# Side-chain changes in a minibinder against a cyclophilin-like domain

A strand tyrosine, touched by two binder helices at once, marked the modelled site on the target, a cyclophilin-like domain-containing protein from Pseudomonadota. The binder was a helical miniprotein of 73 residues.

Target sequence: MNDAHQTAYFTANGQTFDIQLENNPTAQAFAELLPLDLTMRDHLNNEKFAALPNALPRQDQTAGYIQTGDIMLYQGGTLVVFYECFTSSYRYTRIGKINNPDQLKQALGRKDVQVKLTIE

Starting binder sequence: GYIAWAESMVEGLQNPEAKKMGKLLAKKLKKKMKKIKSAKKKQKLANDFFSAMMIEDRSGDSSEAEELYKKLN

Backbone model:
Amino acid sequence: MNDAHQTAYFTANGQTFDIQLENNPTAQAFAELLPLDLTMRDHLNNEKFAALPNALPRQDQTAGYIQTGDIMLYQGGTLVVFYECFTSSYRYTRIGKINNPDQLKQALGRKDVQVKLTIE
Amino acid sequence: GYIAWAESMVEGLQNPEAKKMGKLLAKKLKKKMKKIKSAKKKQKLANDFFSAMMIEDRSGDSSEAEELYKKLN
């Protein structure tokens, strides 16, 4: 079945969140990089970002409405995890979405955060 | 690797001032990367470039890009 979504895991400050990966080449390539340990930086009080070790395939689209828990690829190589909702005209490729993001902002905190990304 | 990735990123920048700075920085990054032997140091320099360019592109804050420019001179 080509419509099954693969699950990855996002852990920050002792809290683990499930990621539902997109069914696209970018999300597949992202999954093949895991596990990763990243230091993610805060930007604009709405997202954390970090460079990935490799560029990934791009299918960039204007983001439009962003939701908490959205995980996207910026410019082929920057992982972005959003923890607020807003409208954006910037272009991203979707990687996945955190299923239950209610505690995500609290887990991420205001500053740099150590994040573990795993696939299991 | 990193240089081709940096050049591809610069092509996609939406803020005109970030794009101008990105072109300058990518040229300097290419020269600097040839002199670095450590994979870890190469990765850190590339991450600094990607971070600075995302910040300038998304927010207009050029401070990290300007700092990197001085470092790469």

Binder helices 1 and 3 met at that tyrosine, target Tyr74. Helix 1 also lay along target Pro53 to Ala55, Arg58 and Gln75, while helix 3 covered target Phe49 and reached His43, Glu47, Tyr90 and Tyr92. Every structure and effect reported here came from computational prediction, and none was measured. Each candidate was made from the best design so far and compared with it.

(1) Gln43→Ile changed a residue in binder helix 3 that only grazed target Pro53. With this change, affinity was predicted to hold roughly steady, and the starting design was retained. The isoleucine found no stable partner, and binder Trp5 lost contact with Pro53. Position 43 probably lay too far toward the edge of the site for a hydrophobic side chain to help.

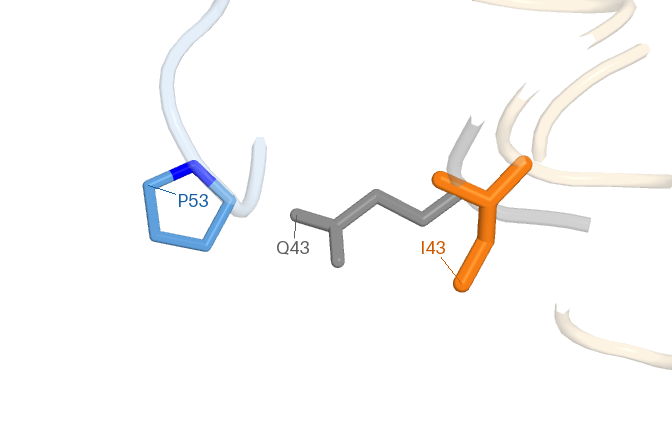
Binder Gln43→Ile near target Pro53, with the old side chain in gray, the new one in orange and target residues in blue. Here and below, any dashes link polar atoms that lie close in one sampled model; some don't hold up in repeat predictions, and the text doesn't count them.

(2) Asn47→Ser shortened a helix 3 residue that lightly touched target Ala51. Against the best design so far, predicted binding was about equivalent, and the change was not kept. Serine made the same faint contact, suggesting that neither polar side chain contributed much.

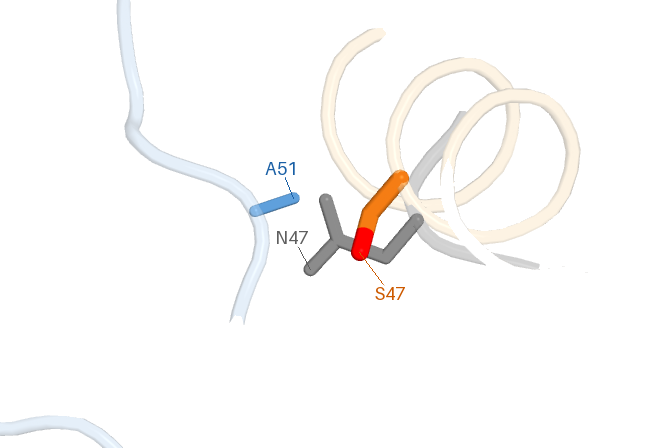
Binder Asn47→Ser beside target Ala51.

(3) Gly12→Lys added a long, charged side chain in helix 1, where the glycine backbone hydrogen-bonded to target Gln75. The variant was predicted to bind more weakly and was dropped. Its placement on the target was too uncertain for contacts to be read. Glycine may have allowed a close approach that lysine obstructed, or the charge may have been unwelcome near target Arg58.

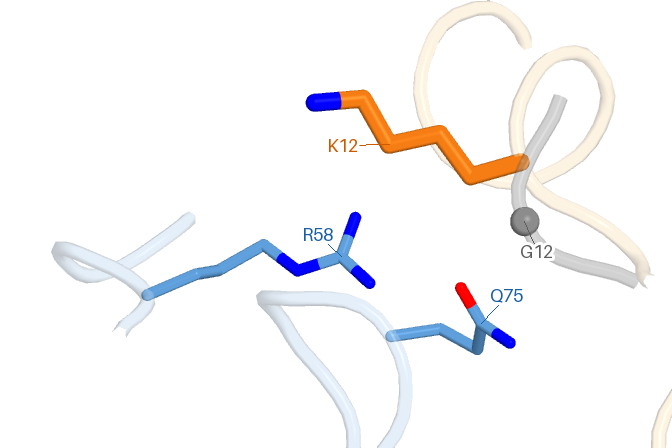
Binder Gly12→Lys with target Arg58 and Gln75.

(4) Ser51→Gln lengthened a helix 3 residue resting against target Phe49. The computed verdict was neutral, so serine stayed. Glutamine kept the Phe49 contact and hydrogen-bonded to target Arg41, while binder Met54 gained target Thr78 and binder Trp5 lost Pro53. The added bond brought no net benefit, perhaps because exposed polar groups are already well satisfied by water.

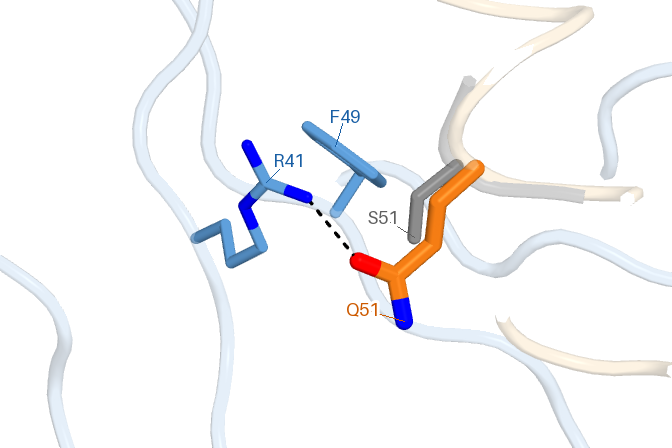
Binder Ser51→Gln with target Arg41 and Phe49.

(5) Ser51→Asn placed a shorter amide at the same position against target Phe49. The change was predicted to help binding, and this candidate became the best design so far. Asparagine still lay on Phe49, and binder Ile55 now also reached target His43. Its intermediate length may have seated helix 3 better than either serine or glutamine.

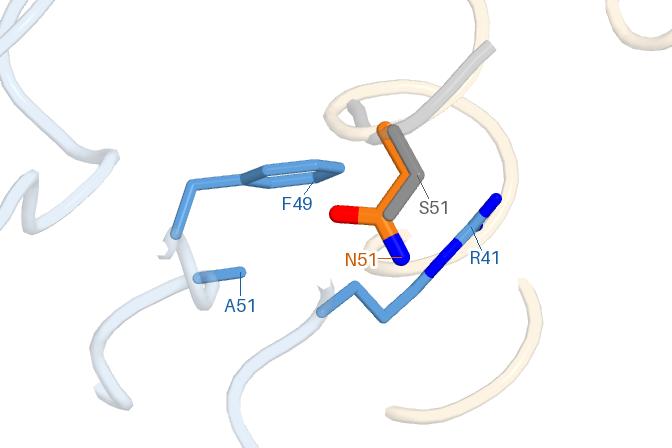
Binder Ser51→Asn with target Arg41, Phe49 and Ala51.

(6) Asp57→Ala removed a helix 3 carboxylate that lay against target Tyr74 and hydrogen-bonded to it; the residue's backbone also bonded to target Tyr90. Predicted affinity trailed far behind that of the best design so far, and aspartate was kept. The model gave no reliable binding position. Alanine has no side-chain group to accept a hydrogen bond from the tyrosine hydroxyl, a plausible cause of the loss.

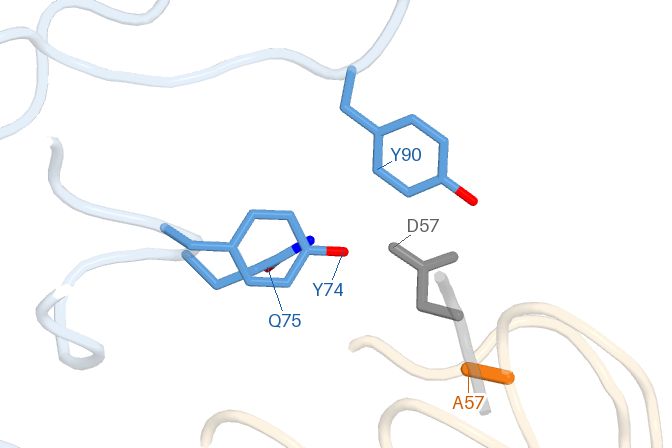
Binder Asp57→Ala with target Tyr74, Gln75 and Tyr90.

(7) Leu13→Met altered a loop residue after helix 1 that brushed target Tyr74 and Gln75. With methionine there, affinity was predicted to rise, and the change was carried forward. Methionine touched the same residues just as lightly, and binder Asn47 lost contact with target Ala51. These contacts did not explain the gain.

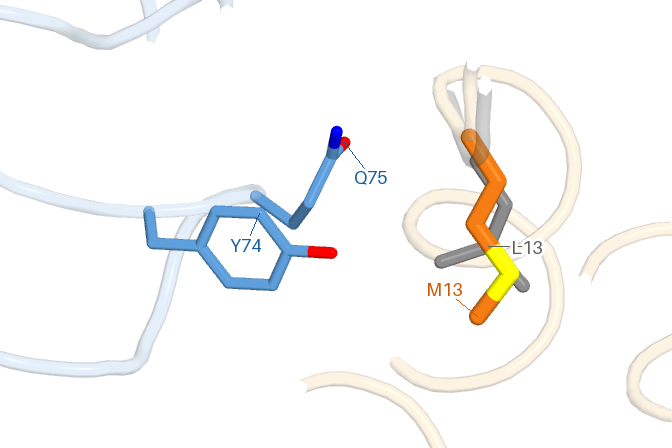
Binder Leu13→Met beside target Tyr74 and Gln75.

(8) Trp5→Arg + Met54→Phe changed both helices. The tryptophan had rested on target Asn54, Ala55 and Gly77, and the methionine on target Phe49 and Tyr74. Against the best design so far, predicted binding was far stronger, and both changes were adopted. Arg5 stayed against Ala55 and Gly77 and hydrogen-bonded to the backbone of target Leu52 and Gly77. Phe54 kept the methionine's partners and added target His43, Thr78 and Val80. Arginine suits exposed backbone carbonyls, and a broad ring suits a largely aromatic and aliphatic patch, so either or both could have produced the gain.

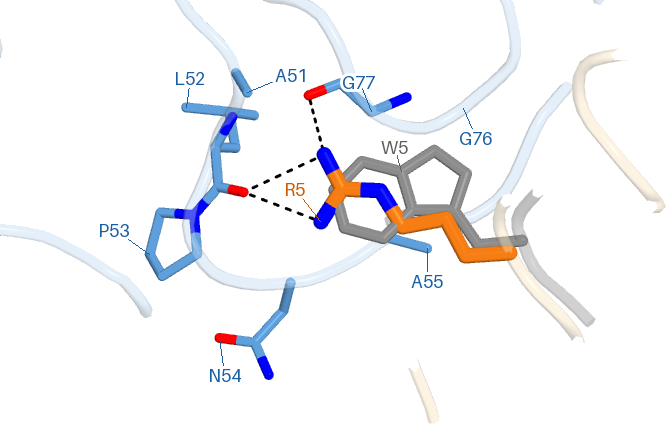
Binder Trp5→Arg with the target stretch from Ala51 to Ala55, and Gly76 and Gly77.

(9) Arg58→Leu + Ser59→Tyr replaced neighbours in binder helix 3. The arginine had formed a salt bridge with target Glu47, hydrogen-bonded to Tyr92 and lain against His43, Tyr74 and Tyr90; the serine had touched target Leu44. The variant was predicted to bind more weakly and was set aside. Leu58 retained only Tyr74 and Tyr90, while Tyr59 contacted His43 and Leu44 and hydrogen-bonded to Glu47. Target His43 also gained binder Asp61 but lost binder Phe54. The new contacts may not have repaid the lost arginine interactions, although the two changes were not tested separately.

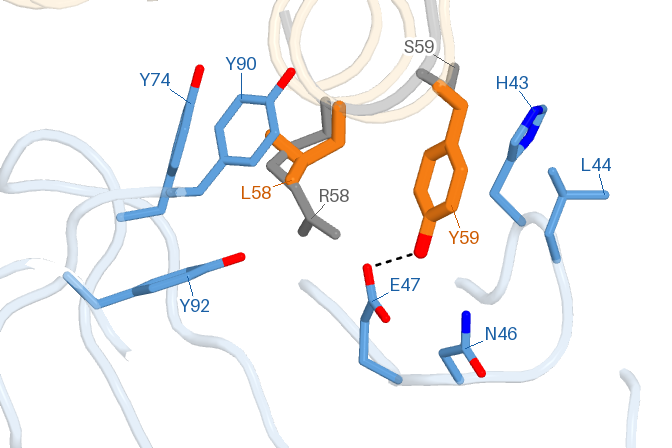
Binder Arg58→Leu + Ser59→Tyr with target His43, Leu44, Glu47, Tyr74, Tyr90 and Tyr92.

(10) Asp57→Ala was tried again, now in the design carrying Met13, Arg5 and Phe54, where the aspartate still bonded to target Tyr74 and Tyr90. The computed verdict was a loss, and the change was discarded. This time the binder had a definite position, with the backbone bond to Tyr90 intact but the Tyr74 interactions gone. The loss was less severe than in candidate 6, possibly because the rest of the interface now held better.

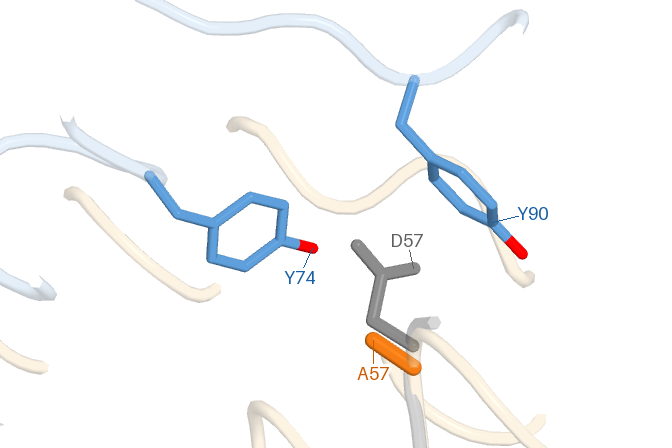
Binder Asp57→Ala with target Tyr74 and Tyr90.

(11) Ser8→Asn changed a helix 1 residue that hydrogen-bonded to target Arg58. The change was predicted to be about neutral for binding, and serine was retained. Asparagine gave up the bond and only skimmed target Arg58 and Gln75, which suggested that this bond added little.

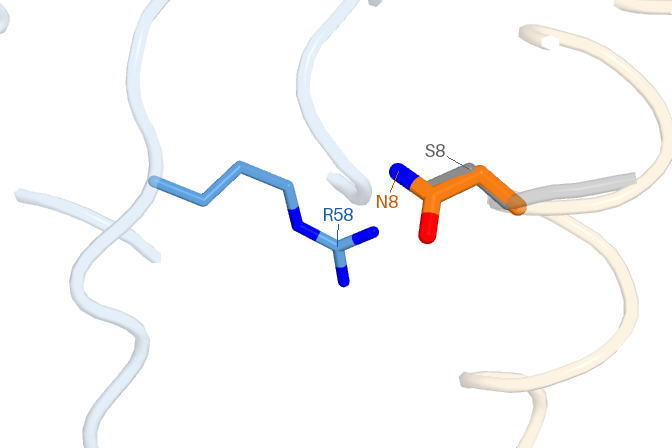
Binder Ser8→Asn beside target Arg58.

(12) Arg5→Asn + Phe50→Leu reduced two side chains. The arginine had bonded to the backbone of target Leu52 and Gly77, and the phenylalanine, in helix 3, had touched target Ala51. Predicted affinity fell far short of that of the best design so far, and neither change was kept. Asn5 held Leu52 and Ala55 but no longer reached Gly77, while Leu50 stayed on Ala51, joined by binder Asn47. Farther away, binder Gln14 lost its bond to the backbone of target Ser89, and binder Asp57 no longer lay closely against Tyr74. Shorter reach at position 5 was a plausible cause, but the smaller residue at 50 could also have unsettled the binder.

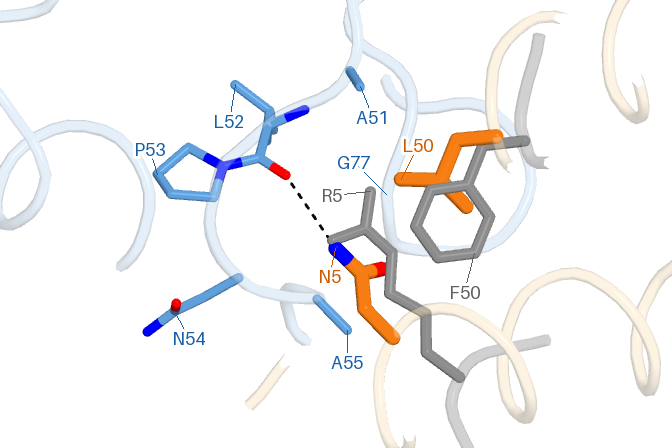
Binder Arg5→Asn + Phe50→Leu with target Ala51 to Ala55 and Gly77.

(13) Asp57→Gln put a longer, neutral amide in place of the carboxylate bonded to target Tyr74. With this change, affinity was predicted to fall sharply, so aspartate remained. Glutamine made only glancing contact with Tyr74 and Tyr90. Binder Met9 also lost Tyr74, and binder Gln14 lost target Ser89 and Tyr90. Polarity alone was apparently insufficient, and the length or charge of aspartate probably mattered.

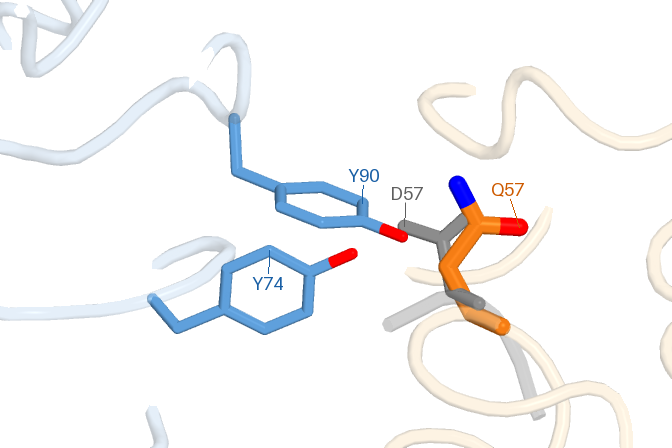
Binder Asp57→Gln with target Tyr74 and Tyr90.

(14) Phe54→Ile + Ile55→Thr altered the middle of helix 3. The phenylalanine had spanned target His43, Phe49, Tyr74, Thr78 and Val80, and the isoleucine had covered His43 and Phe49. Against the best design so far, predicted binding was far weaker, and the pair was dropped. Ile54 no longer reached His43 or Val80, while Thr55 kept the old partners with a smaller, more polar side chain. Poorer hydrophobic coverage was the likely reason, with each change's share unresolved.

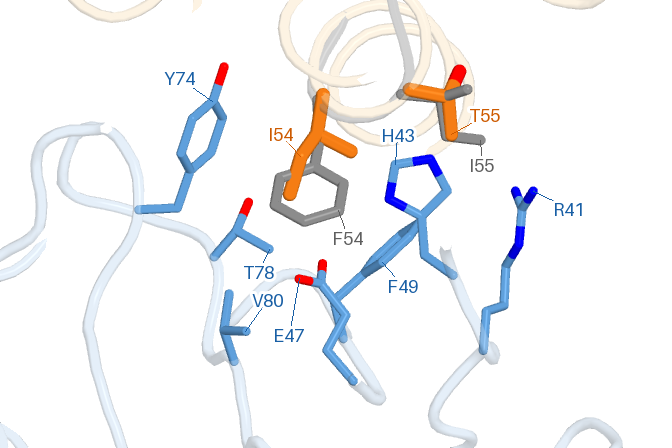
Binder Phe54→Ile + Ile55→Thr with target His43, Phe49, Tyr74, Thr78 and Val80.

(15) Ile55→Glu introduced a charge where the isoleucine lay on target His43 and Phe49. The variant was predicted to bind much more weakly and was not kept. Glutamate formed a salt bridge with target Arg41, hydrogen-bonded to His43 and still touched Phe49. These interactions probably could not offset the cost of stripping water from a carboxylate and losing nonpolar cover over the ring.

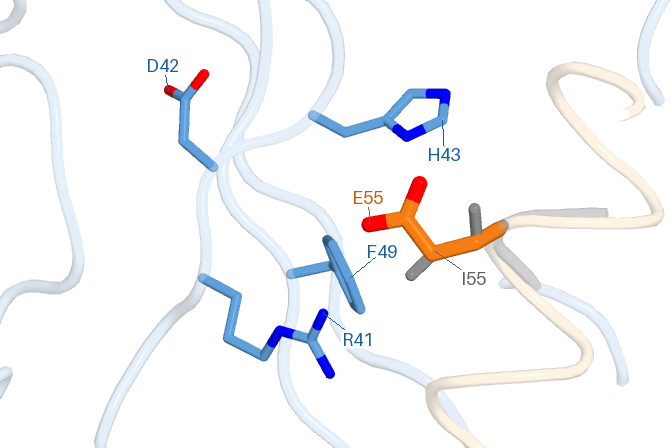
Binder Ile55→Glu with target Arg41, Asp42, His43 and Phe49.

(16) Asp57→Trp set a large ring where the aspartate bonded to target Tyr74 and Tyr90. The computed verdict was a large loss, and the best design so far stood. Tryptophan lay against target Tyr74, Tyr90 and Tyr92 but made neither hydrogen bond. Binder Arg58 gained contacts with target Leu44, Glu47 and Tyr90, whereas binder Ser8 and Gln14 lost interactions. Aromatic contact seemed a poor substitute for the carboxylate, and the bulk may have shifted the binder.

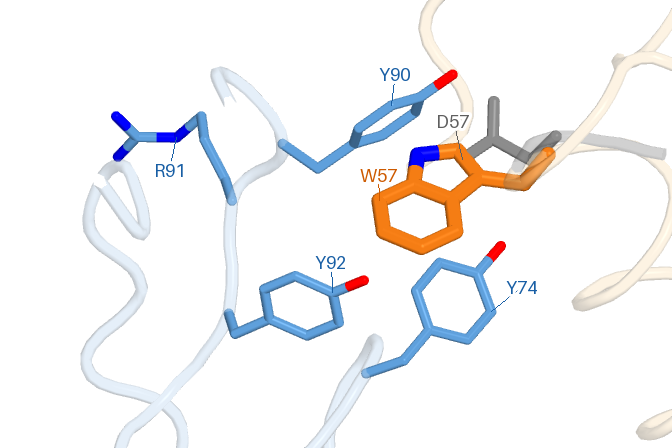
Binder Asp57→Trp with target Tyr74, Tyr90, Arg91 and Tyr92.

(17) Asp57→Tyr exchanged the same partner of target Tyr74 for a ring bearing a hydroxyl. The change was predicted to hurt binding severely and was discarded. The new tyrosine merely grazed Tyr74 and Gln75. Binder Tyr2, Phe50 and Arg58 picked up contacts, but in helix 1 Arg5, Ser8 and Met9 lost target Ala55, Arg58 and Tyr74, respectively. Every replacement for Asp57 that could be placed had lost the hydrogen bond to Tyr74, pointing to that bond as an anchor.

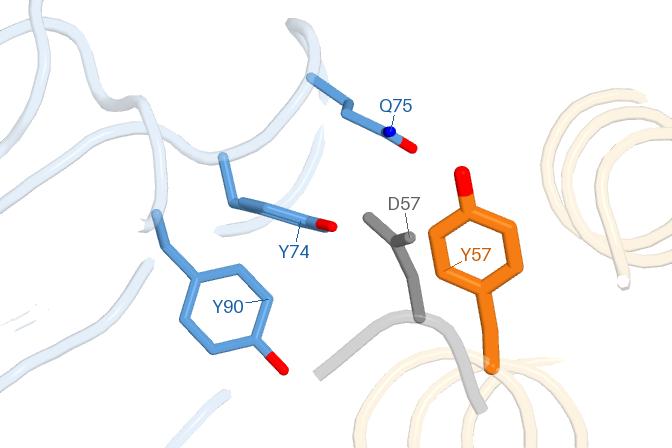
Binder Asp57→Tyr with target Tyr74, Gln75 and Tyr90.

(18) Met9→Arg + Asn51→Gln replaced a helix 1 methionine lying on target Tyr74 and Gln75, and the asparagine on target Phe49. Predicted affinity trailed that of the best design so far by a wide margin, and neither change was adopted. Both residues kept their contacts, Arg9 adding a hydrogen bond to target Thr78 and Gln51 one to Arg41. However, binder Arg5 lost Gly77 and binder Ser8 lost target Arg58. Arginine may have displaced helix 1, but glutamine probably also forfeited the earlier benefit of Asn51, so the loss could not be assigned to one change.

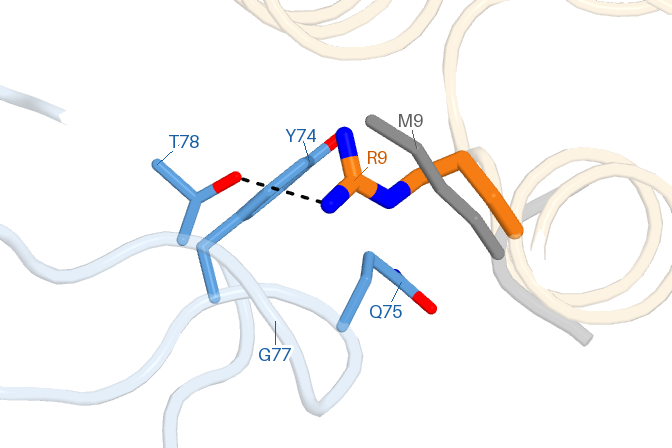
Binder Met9→Arg with target Tyr74, Gln75, Gly77 and Thr78.

The best design overall was candidate 8, which carried Trp5→Arg + Leu13→Met + Ser51→Asn + Met54→Phe. It was predicted to bind far better than the starting design, with a confidently modelled interface.

Final binder sequence: GYIARAESMVEGMQNPEAKKMGKLLAKKLKKKMKKIKSAKKKQKLANDFFNAMFIEDRSGDSSEAEELYKKLN

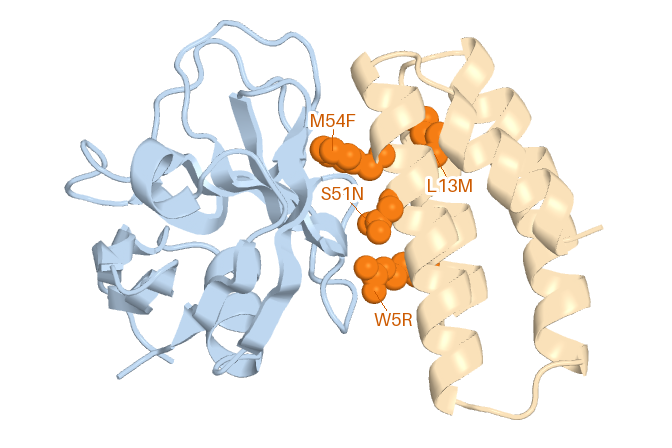
The final complex, with the target in pale blue, the binder in pale orange and side chains that differ from the start as orange spheres.

The predictions favored a binder built around target Tyr74 and Phe49. In binder helix 3, the clearest preference was for aspartate at 57, hydrogen-bonded to Tyr74; alanine, glutamine and large rings all fared worse. They also favored hydrophobic isoleucine at 55 over His43 and Phe49, and asparagine at 51. Phenylalanine at 54, reaching toward Thr78 and Val80, and arginine at 58, paired with Glu47, were preferred on the evidence of paired changes only.

In binder helix 1, the predictions favored glycine over lysine at 12 and, again only from paired changes, arginine at 5 to reach the target backbone and methionine at 9 against Tyr74. Methionine was also preferred at loop position 13, for no evident reason, while positions 8, 43 and 47 tolerated the changes tried. They argued against placing a carboxylate over Phe49 or trading the Tyr74 hydrogen bond for bulk, and new polar contacts with target Arg41 never came with a predicted gain.